# Covering the helical face of a DUF86 domain: a design review

The surface at stake is a broad, mostly helical face of a bacterial protein, with greasy patches set among charged and polar residues and a short loop at one edge. The target is a DUF86 domain-containing protein from Bacteroidota, and the binder is a 72-residue minibinder that lays two helices across it. The structures and outcomes here are all computed; no experiment has tested them.

Target sequence: MFKQDDIANLENIIWAIEKIENSLSSVSNIDELEENEEKYDSVIVKLMNIGESASNISDELKRKKSNVDWKGMYKMRNIIAHSYHKVDVNIIWDIAKNELPIDKKHVSDILKEIDSNG

Starting binder sequence: MDEWEKTSEQLEFLKRVAEENGLPELAKEIEAALAVLEASAATRSPLLLEYFQDKVEFHRENLQEELAEQAQ

Structure prediction before any mutation:
């Protein structure tokens, strides 16, 4: 049984990932992202939002869905917070291109399961 | 062997185990972590190293659970 707050946090994670995907689809390469300070900052903020939402997921859901790297999402938010204005754009690009699609799929599957039971 | 190289070899090993045991989706997830680690290695950031060390443990546990499910 999933708590209502968990659903809102899962939906926020999906929303933030989709916003990052949209931002990245508008650039051809990592240099274009780095040169567009506003877009880069928006991606950074969305990554922090993902980690914040992941940290707010209940321990019960985290145990039931241990195939999702909840800890990793939060640690990335922490890394960004400690490295403000100095986060390596290569890391941001590779997380968005390689890790976020996996996270999106897993979180989407959880939301689909909730809808099926609801 | 420094900790970054050790961490990379741990992920490579887990990826190979997943491939050899018919878990290609998990192998792809581990490959994604390897790609980010490779892009990050030059930074030598202690926080990022800890992040990847946690990724090794996350994938090790997940792989162990998948292998146990196959044995049933």

In the starting model, binder helix 2 runs along target I91, D94, I95, N98, I102 and H106. Helix 3 covers target M76 and I79, pairs its acids E50 and D54 with target K75 and K71, and reaches the loop at N67, V68 and D69. Each round below is compared with the running best, called the reference.

## Helix 2 and the leucines facing I79

Round 1 makes two edits, A32→S and V36→T, both on helix 2. Given this pair, the model would expect binding that is essentially unaltered, and the reference stays as it is. S32 keeps the contact with target N98. T36 still rests against target D94 and I95 and adds a hydrogen bond to N98. Both replacements are small, which probably explains why the surface tolerates them.

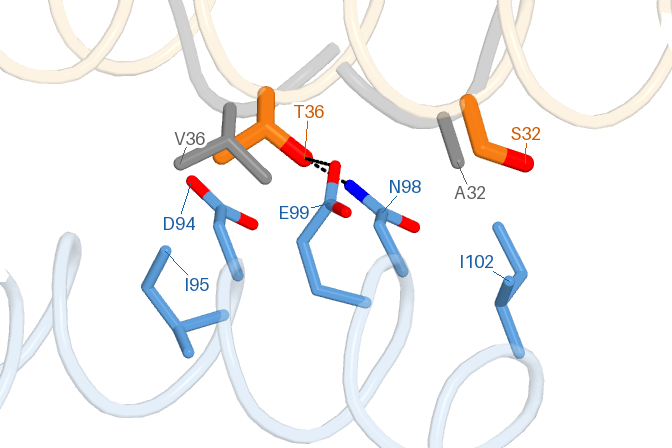
Close-up of V36→T and A32→S beside target D94, I95, N98, E99 and I102, with old side chains gray, new ones orange and target residues blue. In every panel, a dashed line is a polar contact in that particular model; the text follows the consensus of the predictions, so the two can differ.

Round 2 pairs A32→L on helix 2 with L47→K on helix 3. In terms of predicted binding, the pair is a large step backward, so it is dropped. L32 gains target I102, but K47 keeps only a faint contact with I79 and H82 where L47 had packed against I79. A likely reason is that a charged lysine suits greasy I79 poorly. V36 also loses I95.

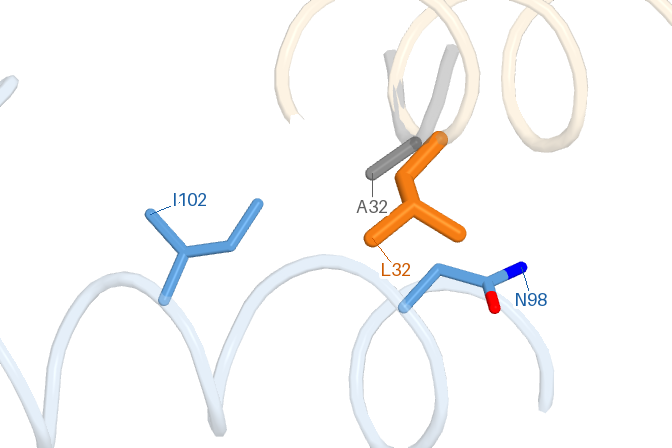
Close-up of A32→L beside target N98 and I102.

Round 3 tries A39→F on helix 2 and Y51→A on helix 3. The modeled complex suggests that the pair loosens binding relative to the reference, which is kept. F39 adds target N90 to the D94 contact, while A51 holds only M76, giving up G72 and I79. The small alanine plausibly leaves part of the tyrosine's surface uncovered, though the two edits cannot be separated.

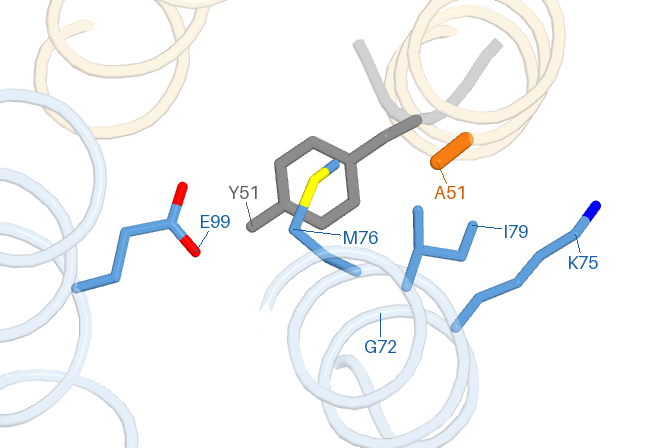
Close-up of Y51→A beside target G72, K75, M76, I79 and E99.

## From the H106 end to the lysine pair

Round 4 changes the binder at E29→P and E50→K. The predicted outcome for binding is a steep decline, and neither edit is carried forward. In the reference, E29 touches target I102 and hydrogen-bonds to H106, while E50 forms a salt bridge with K75. The model no longer places the binder reliably, so the new contacts cannot be read. K50 would set like charges against each other at K75, and that may be part of the cost.

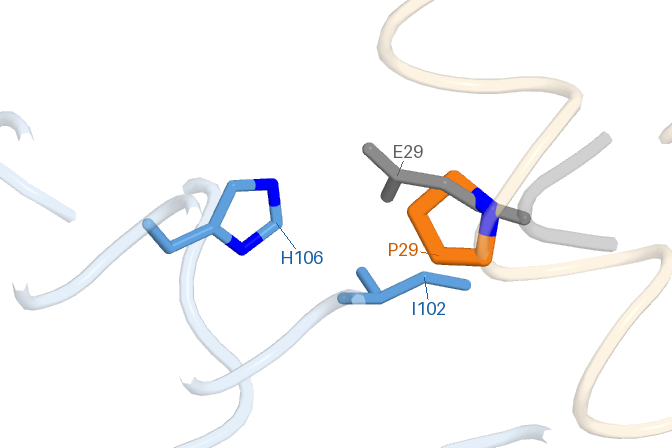
Close-up of E29→P beside target I102 and H106.

Round 5 makes two conservative edits on helix 3, L48→I and D54→E. Given these, the model would expect binding that is diminished, and the reference holds. I48 keeps both of L48's partners, I79 and I91. E54 keeps its contact and salt bridge with target K75 but loses both with K71. The charge is unchanged, so the longer acid probably fits this pair of lysines less well.

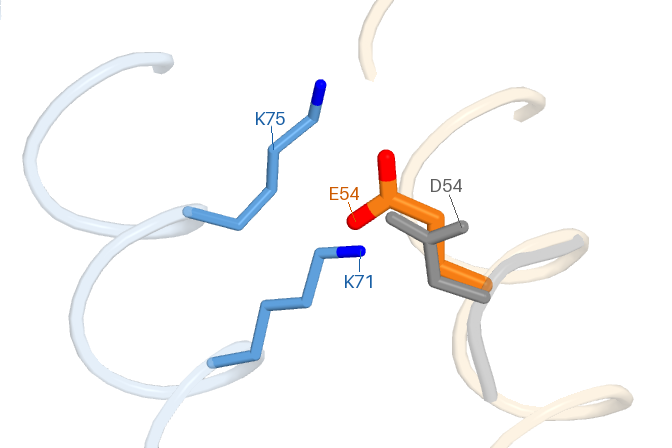
Close-up of D54→E beside target K71 and K75.

Round 6 combines E29→R with Y51→Q. In terms of predicted binding, this is a large step backward from the reference, which remains in place. Y51 had covered target G72, M76 and I79, and E29 had met I102 and H106. With the pose now uncertain, only the lost chemistry can be discussed: glutamine has no aromatic ring to offer M76 and I79, a plausible contributor.

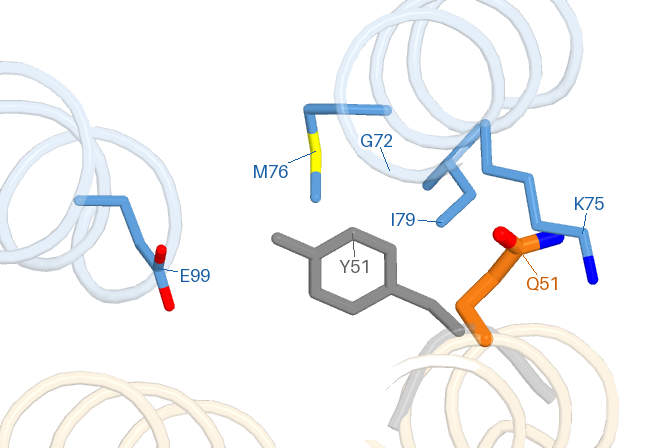
Close-up of Y51→Q, laid onto the earlier design's pose, beside target G72, K75, M76, I79 and E99.

## The middle of helix 2 and the N67–D69 loop

Round 7 places two long basic side chains on helix 2, V36→K and A39→R. The modeled complex suggests that they loosen binding severely, and the reference is retained. V36 had rested on target D94 and I95, and A39 on D94. The acid at D94 might seem to invite a positive charge, yet the model loses its confident placement. Bulk and charge beside I95 are a likely problem.

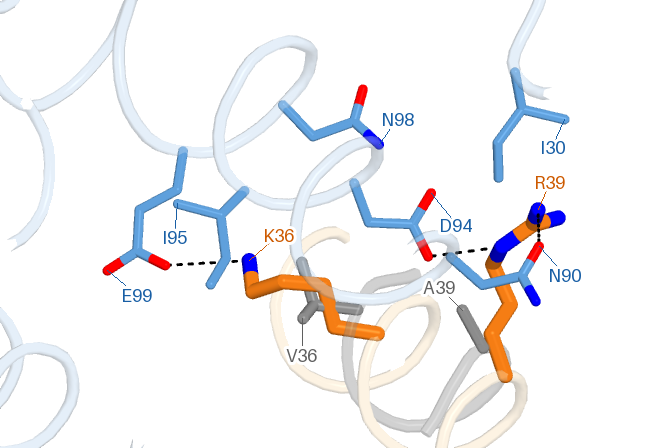
Close-up of V36→K and A39→R beside target I30, N90, D94, I95, N98 and E99.

Round 8 changes E50→R and F58→Y, both on helix 3. The predicted outcome for binding is a sharp decline, so the reference does not move. E50's salt bridge with target K75 would be replaced by two positive charges facing each other, a reasonable suspect. F58 had covered N67, V68 and D69, but this round cannot show what its new hydroxyl does, because the pose is unreliable.

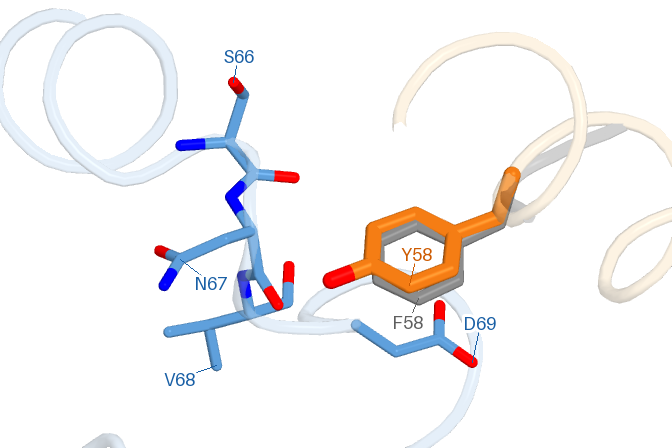
Close-up of F58→Y, laid onto the earlier design's pose, beside target S66, N67, V68 and D69.

Round 9 makes the edits A33→G on helix 2 and F58→V on helix 3. Given both, the model would expect binding that is much diminished, and they are discarded. A33 had only a marginal contact with target E99, whereas F58 covered the N67–D69 loop. Valine is smaller and lacks the ring, so poorer coverage there is likely, but glycine may also loosen helix 2.

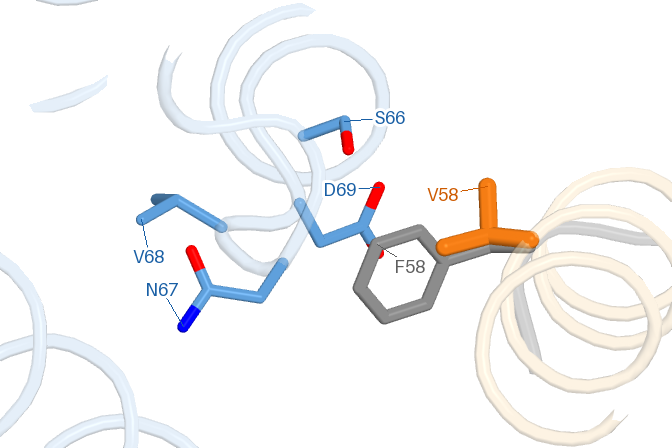
Close-up of F58→V, laid onto the earlier design's pose, beside target S66, N67, V68 and D69.

Round 10 joins A33→I with K55→D. In terms of predicted binding, the pair is a large step backward, and the reference stands. On helix 3, K55 had formed salt bridges with target D69 and E99. D55 would face those two acids with a third, so repulsion is the natural inference. The bulkier I33 may add trouble, but no trustworthy pose shows it.

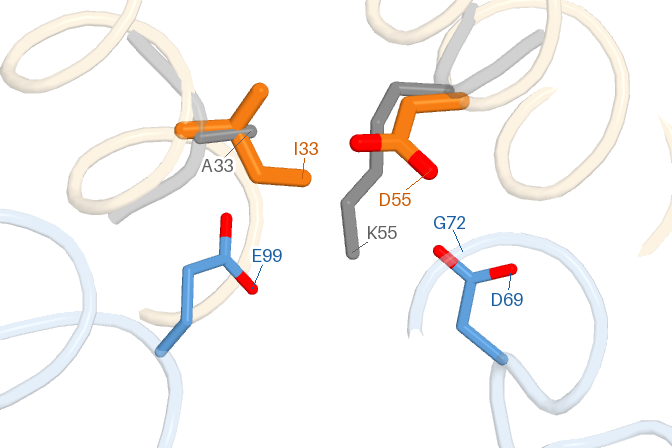
Close-up of K55→D and A33→I, laid onto the earlier design's pose, beside target D69, G72 and E99.

## The I91 end of helix 2

Round 11 edits helix 2 twice, A32→G and S40→Y. The modeled complex suggests weaker binding than the reference, which is kept. Y40 gains plenty: contacts with target N90, I91 and D94, plus hydrogen bonds to D94 and the backbone of N90. Against that, G32 has only a slight hold on N98, V36 loses I95 and D54 loses its packing on K75. New contacts at one site evidently do not guarantee a better prediction overall.

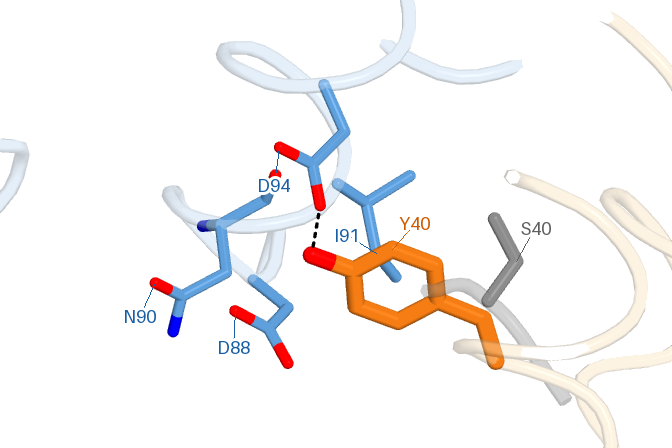
Close-up of S40→Y beside target D88, N90, I91 and D94.

Round 12 tries T43→H near the end of helix 2 and F58→I on helix 3. The predicted outcome for binding is a large decline, and the reference is unchanged. T43 had only light contact with target D88 and I91, while F58 covered the loop. Isoleucine is greasy but not aromatic, so loss of the ring is again a plausible cause, with histidine's share unknown.

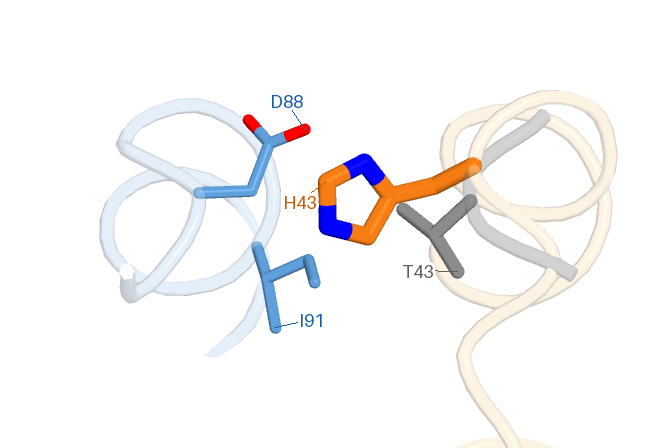
Close-up of T43→H, laid onto the earlier design's pose, beside target D88 and I91.

Round 13 makes the edits K55→R and E65→G on helix 3. Given the two together, the model would expect binding that is far poorer, so neither is adopted. R55 keeps the positive charge that had met target D69 and E99, and E65 had merely grazed S66. The earlier contacts do not explain so large a drop, and without a dependable pose the cause stays open.

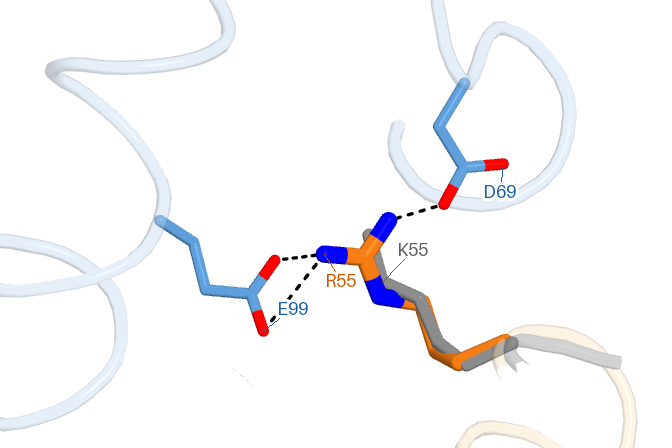
Close-up of K55→R beside target D69 and E99.

Round 14 pairs A35→F on helix 2 with F58→Y on helix 3. In terms of predicted binding, this is a step backward from the reference, which stays. Y58 keeps F58's contacts with target N67, V68 and D69 and adds a hydrogen bond to the backbone of N67. F35 gains packing on D94 and N98, but V36 loses I95. The bulky ring at position 35 may disturb its neighbor.

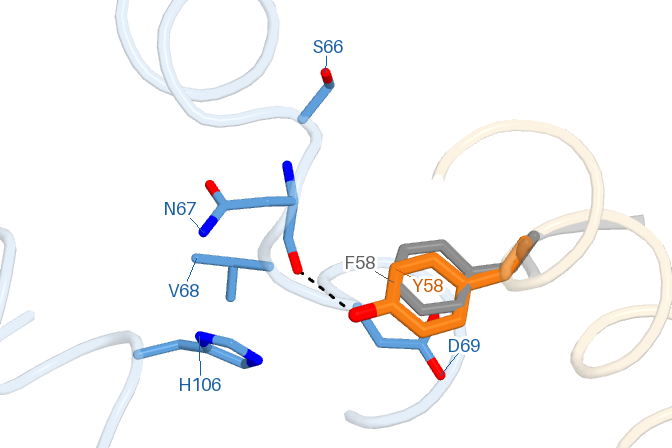
Close-up of F58→Y beside target S66, N67, V68, D69 and H106.

Round 15 sets A39→V on helix 2 and N62→V on helix 3. The modeled complex suggests that the pair tightens binding, and both edits enter the reference. V39 keeps target D94 and adds I91, a sensible match of greasy surfaces. V62 has a weaker hold on N67 than N62 had, and L48 loses I91. The gain belongs to the pair, since neither edit is tested alone.

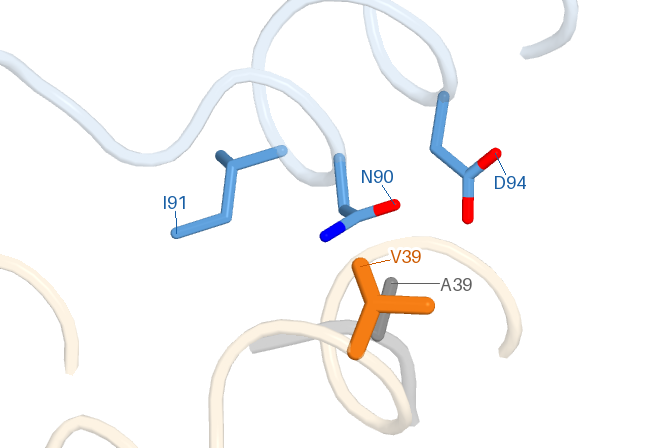
Close-up of A39→V beside target N90, I91 and D94.

## Both helices around M76, I79 and I91

Round 16 applies S40→Y and Y51→I to the new reference. The predicted outcome for binding is a severe decline, and the round 15 design remains the reference. Y51 had spread over target G72, K75, M76 and I79, and S40 had touched I91. Isoleucine is greasy but smaller than tyrosine and has no ring, so lost coverage is likely. The pose is too uncertain to show more.

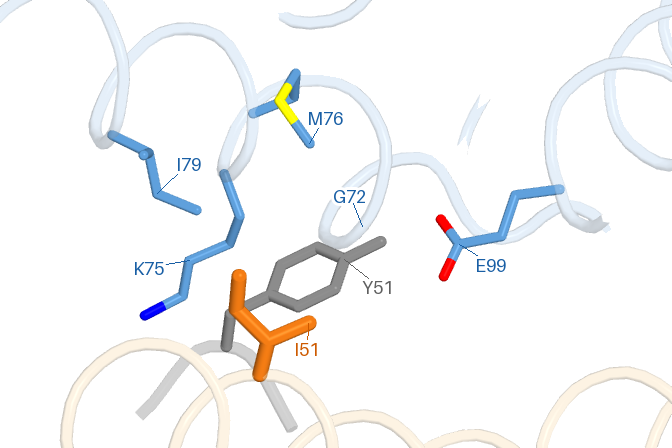
Close-up of Y51→I beside target G72, K75, M76, I79 and E99.

Round 17 makes the edits A35→S on helix 2 and L48→F on helix 3. Given this pair, the model would expect binding that is improved, and both edits join the reference. F48 extends L48's contact with target I79 to M76, V87 and I91, as a larger aromatic side chain plausibly can. S35 forms hydrogen bonds to D94 and N98, and V36 gains E99. Credit is shared.

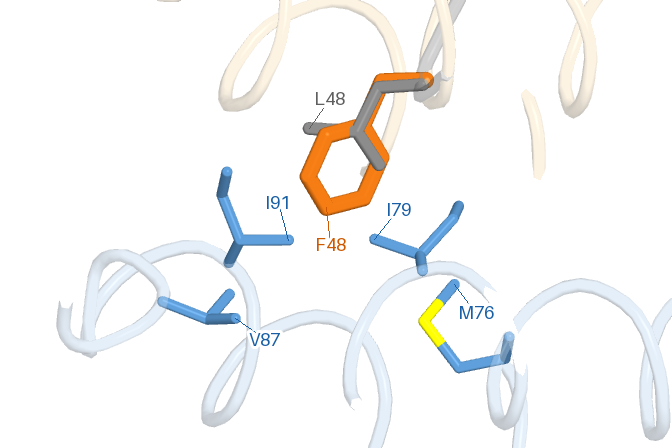
Close-up of L48→F beside target M76, I79, V87 and I91.

Round 18 combines E29→N and V36→K on helix 2. In terms of predicted binding, the pair is a large step backward, and the round 17 design stays the reference. V36 had touched target D94, I95 and E99, and E29 had met I102 and H106. Lysine exchanges a compact greasy side chain for a long charged one, an unlikely match for I95. No reliable pose reveals what N29 does.

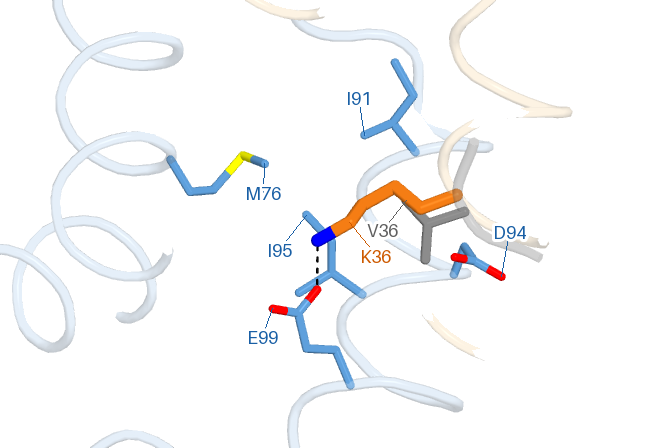
Close-up of V36→K beside target M76, I91, D94, I95 and E99.

Round 19 edits S40→A on helix 2 and E65→R on helix 3. The modeled complex suggests that these leave binding about the same, so they are not carried forward. A40 keeps target I91. R65 adds hydrogen bonds to S66, including its backbone, and to N67, yet the prediction does not rise with them. Polar contacts at this loop edge may simply add little.

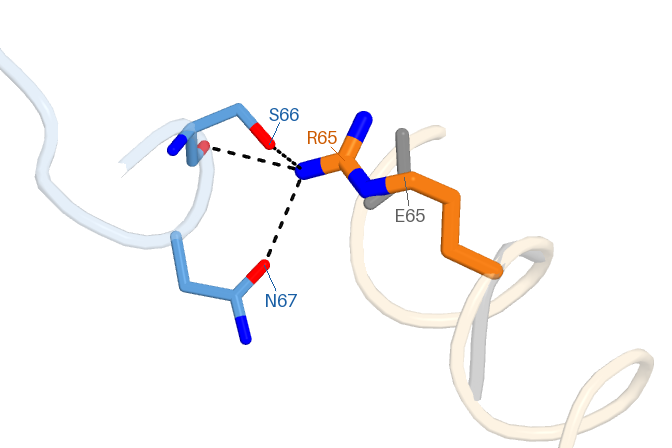
Close-up of E65→R beside target S66 and N67.

## The design that stands, and what this target wants

The overall best is the round 17 design: the starting binder with A35→S, A39→V, L48→F and N62→V. It is predicted to bind far better than the start, and its modeled interface is confident.

Best binder sequence: MDEWEKTSEQLEFLKRVAEENGLPELAKEIEAALSVLEVSAATRSPLFLEYFQDKVEFHREVLQEELAEQAQ

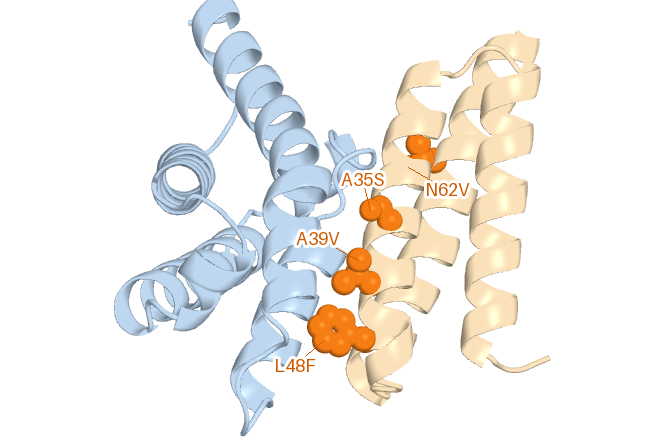
The whole final complex, with the target pale blue, the binder pale orange and the side chains that differ from the start shown as orange spheres.

The predictions favor a greasy center on helix 3. Position 51 wants tyrosine over target G72, M76 and I79; alanine, glutamine and isoleucine all sit in losing pairs. Position 48 appears to like phenylalanine, and leucine at 47 looks safer than lysine.

Around that center, charge should be complementary. Acids at 50 and 54 suit target K75 and K71, with aspartate apparently preferable to glutamate at 54. Lysine at 55 suits D69; aspartate there is a poor bet, and even arginine falls in a losing pair. At the loop, phenylalanine at 58 is the safest choice. Valine and isoleucine accompany large losses, while tyrosine keeps the contacts in one model but never appears in a winning pair.

Helix 2 wants compact side chains. Valine or threonine serves at 36, where lysine twice accompanies a collapse. Valine at 39 and serine at 35 belong to improving pairs, whereas larger residues at either position do not. Small residues suffice at 32 and 40, and glutamate at 29 is best left alone. Most edits were tested in pairs, so these are leanings rather than isolated effects. Above all, the predictions advise against judging an edit by the contacts it adds: Y40 and R65 both gain hydrogen bonds without a predicted improvement.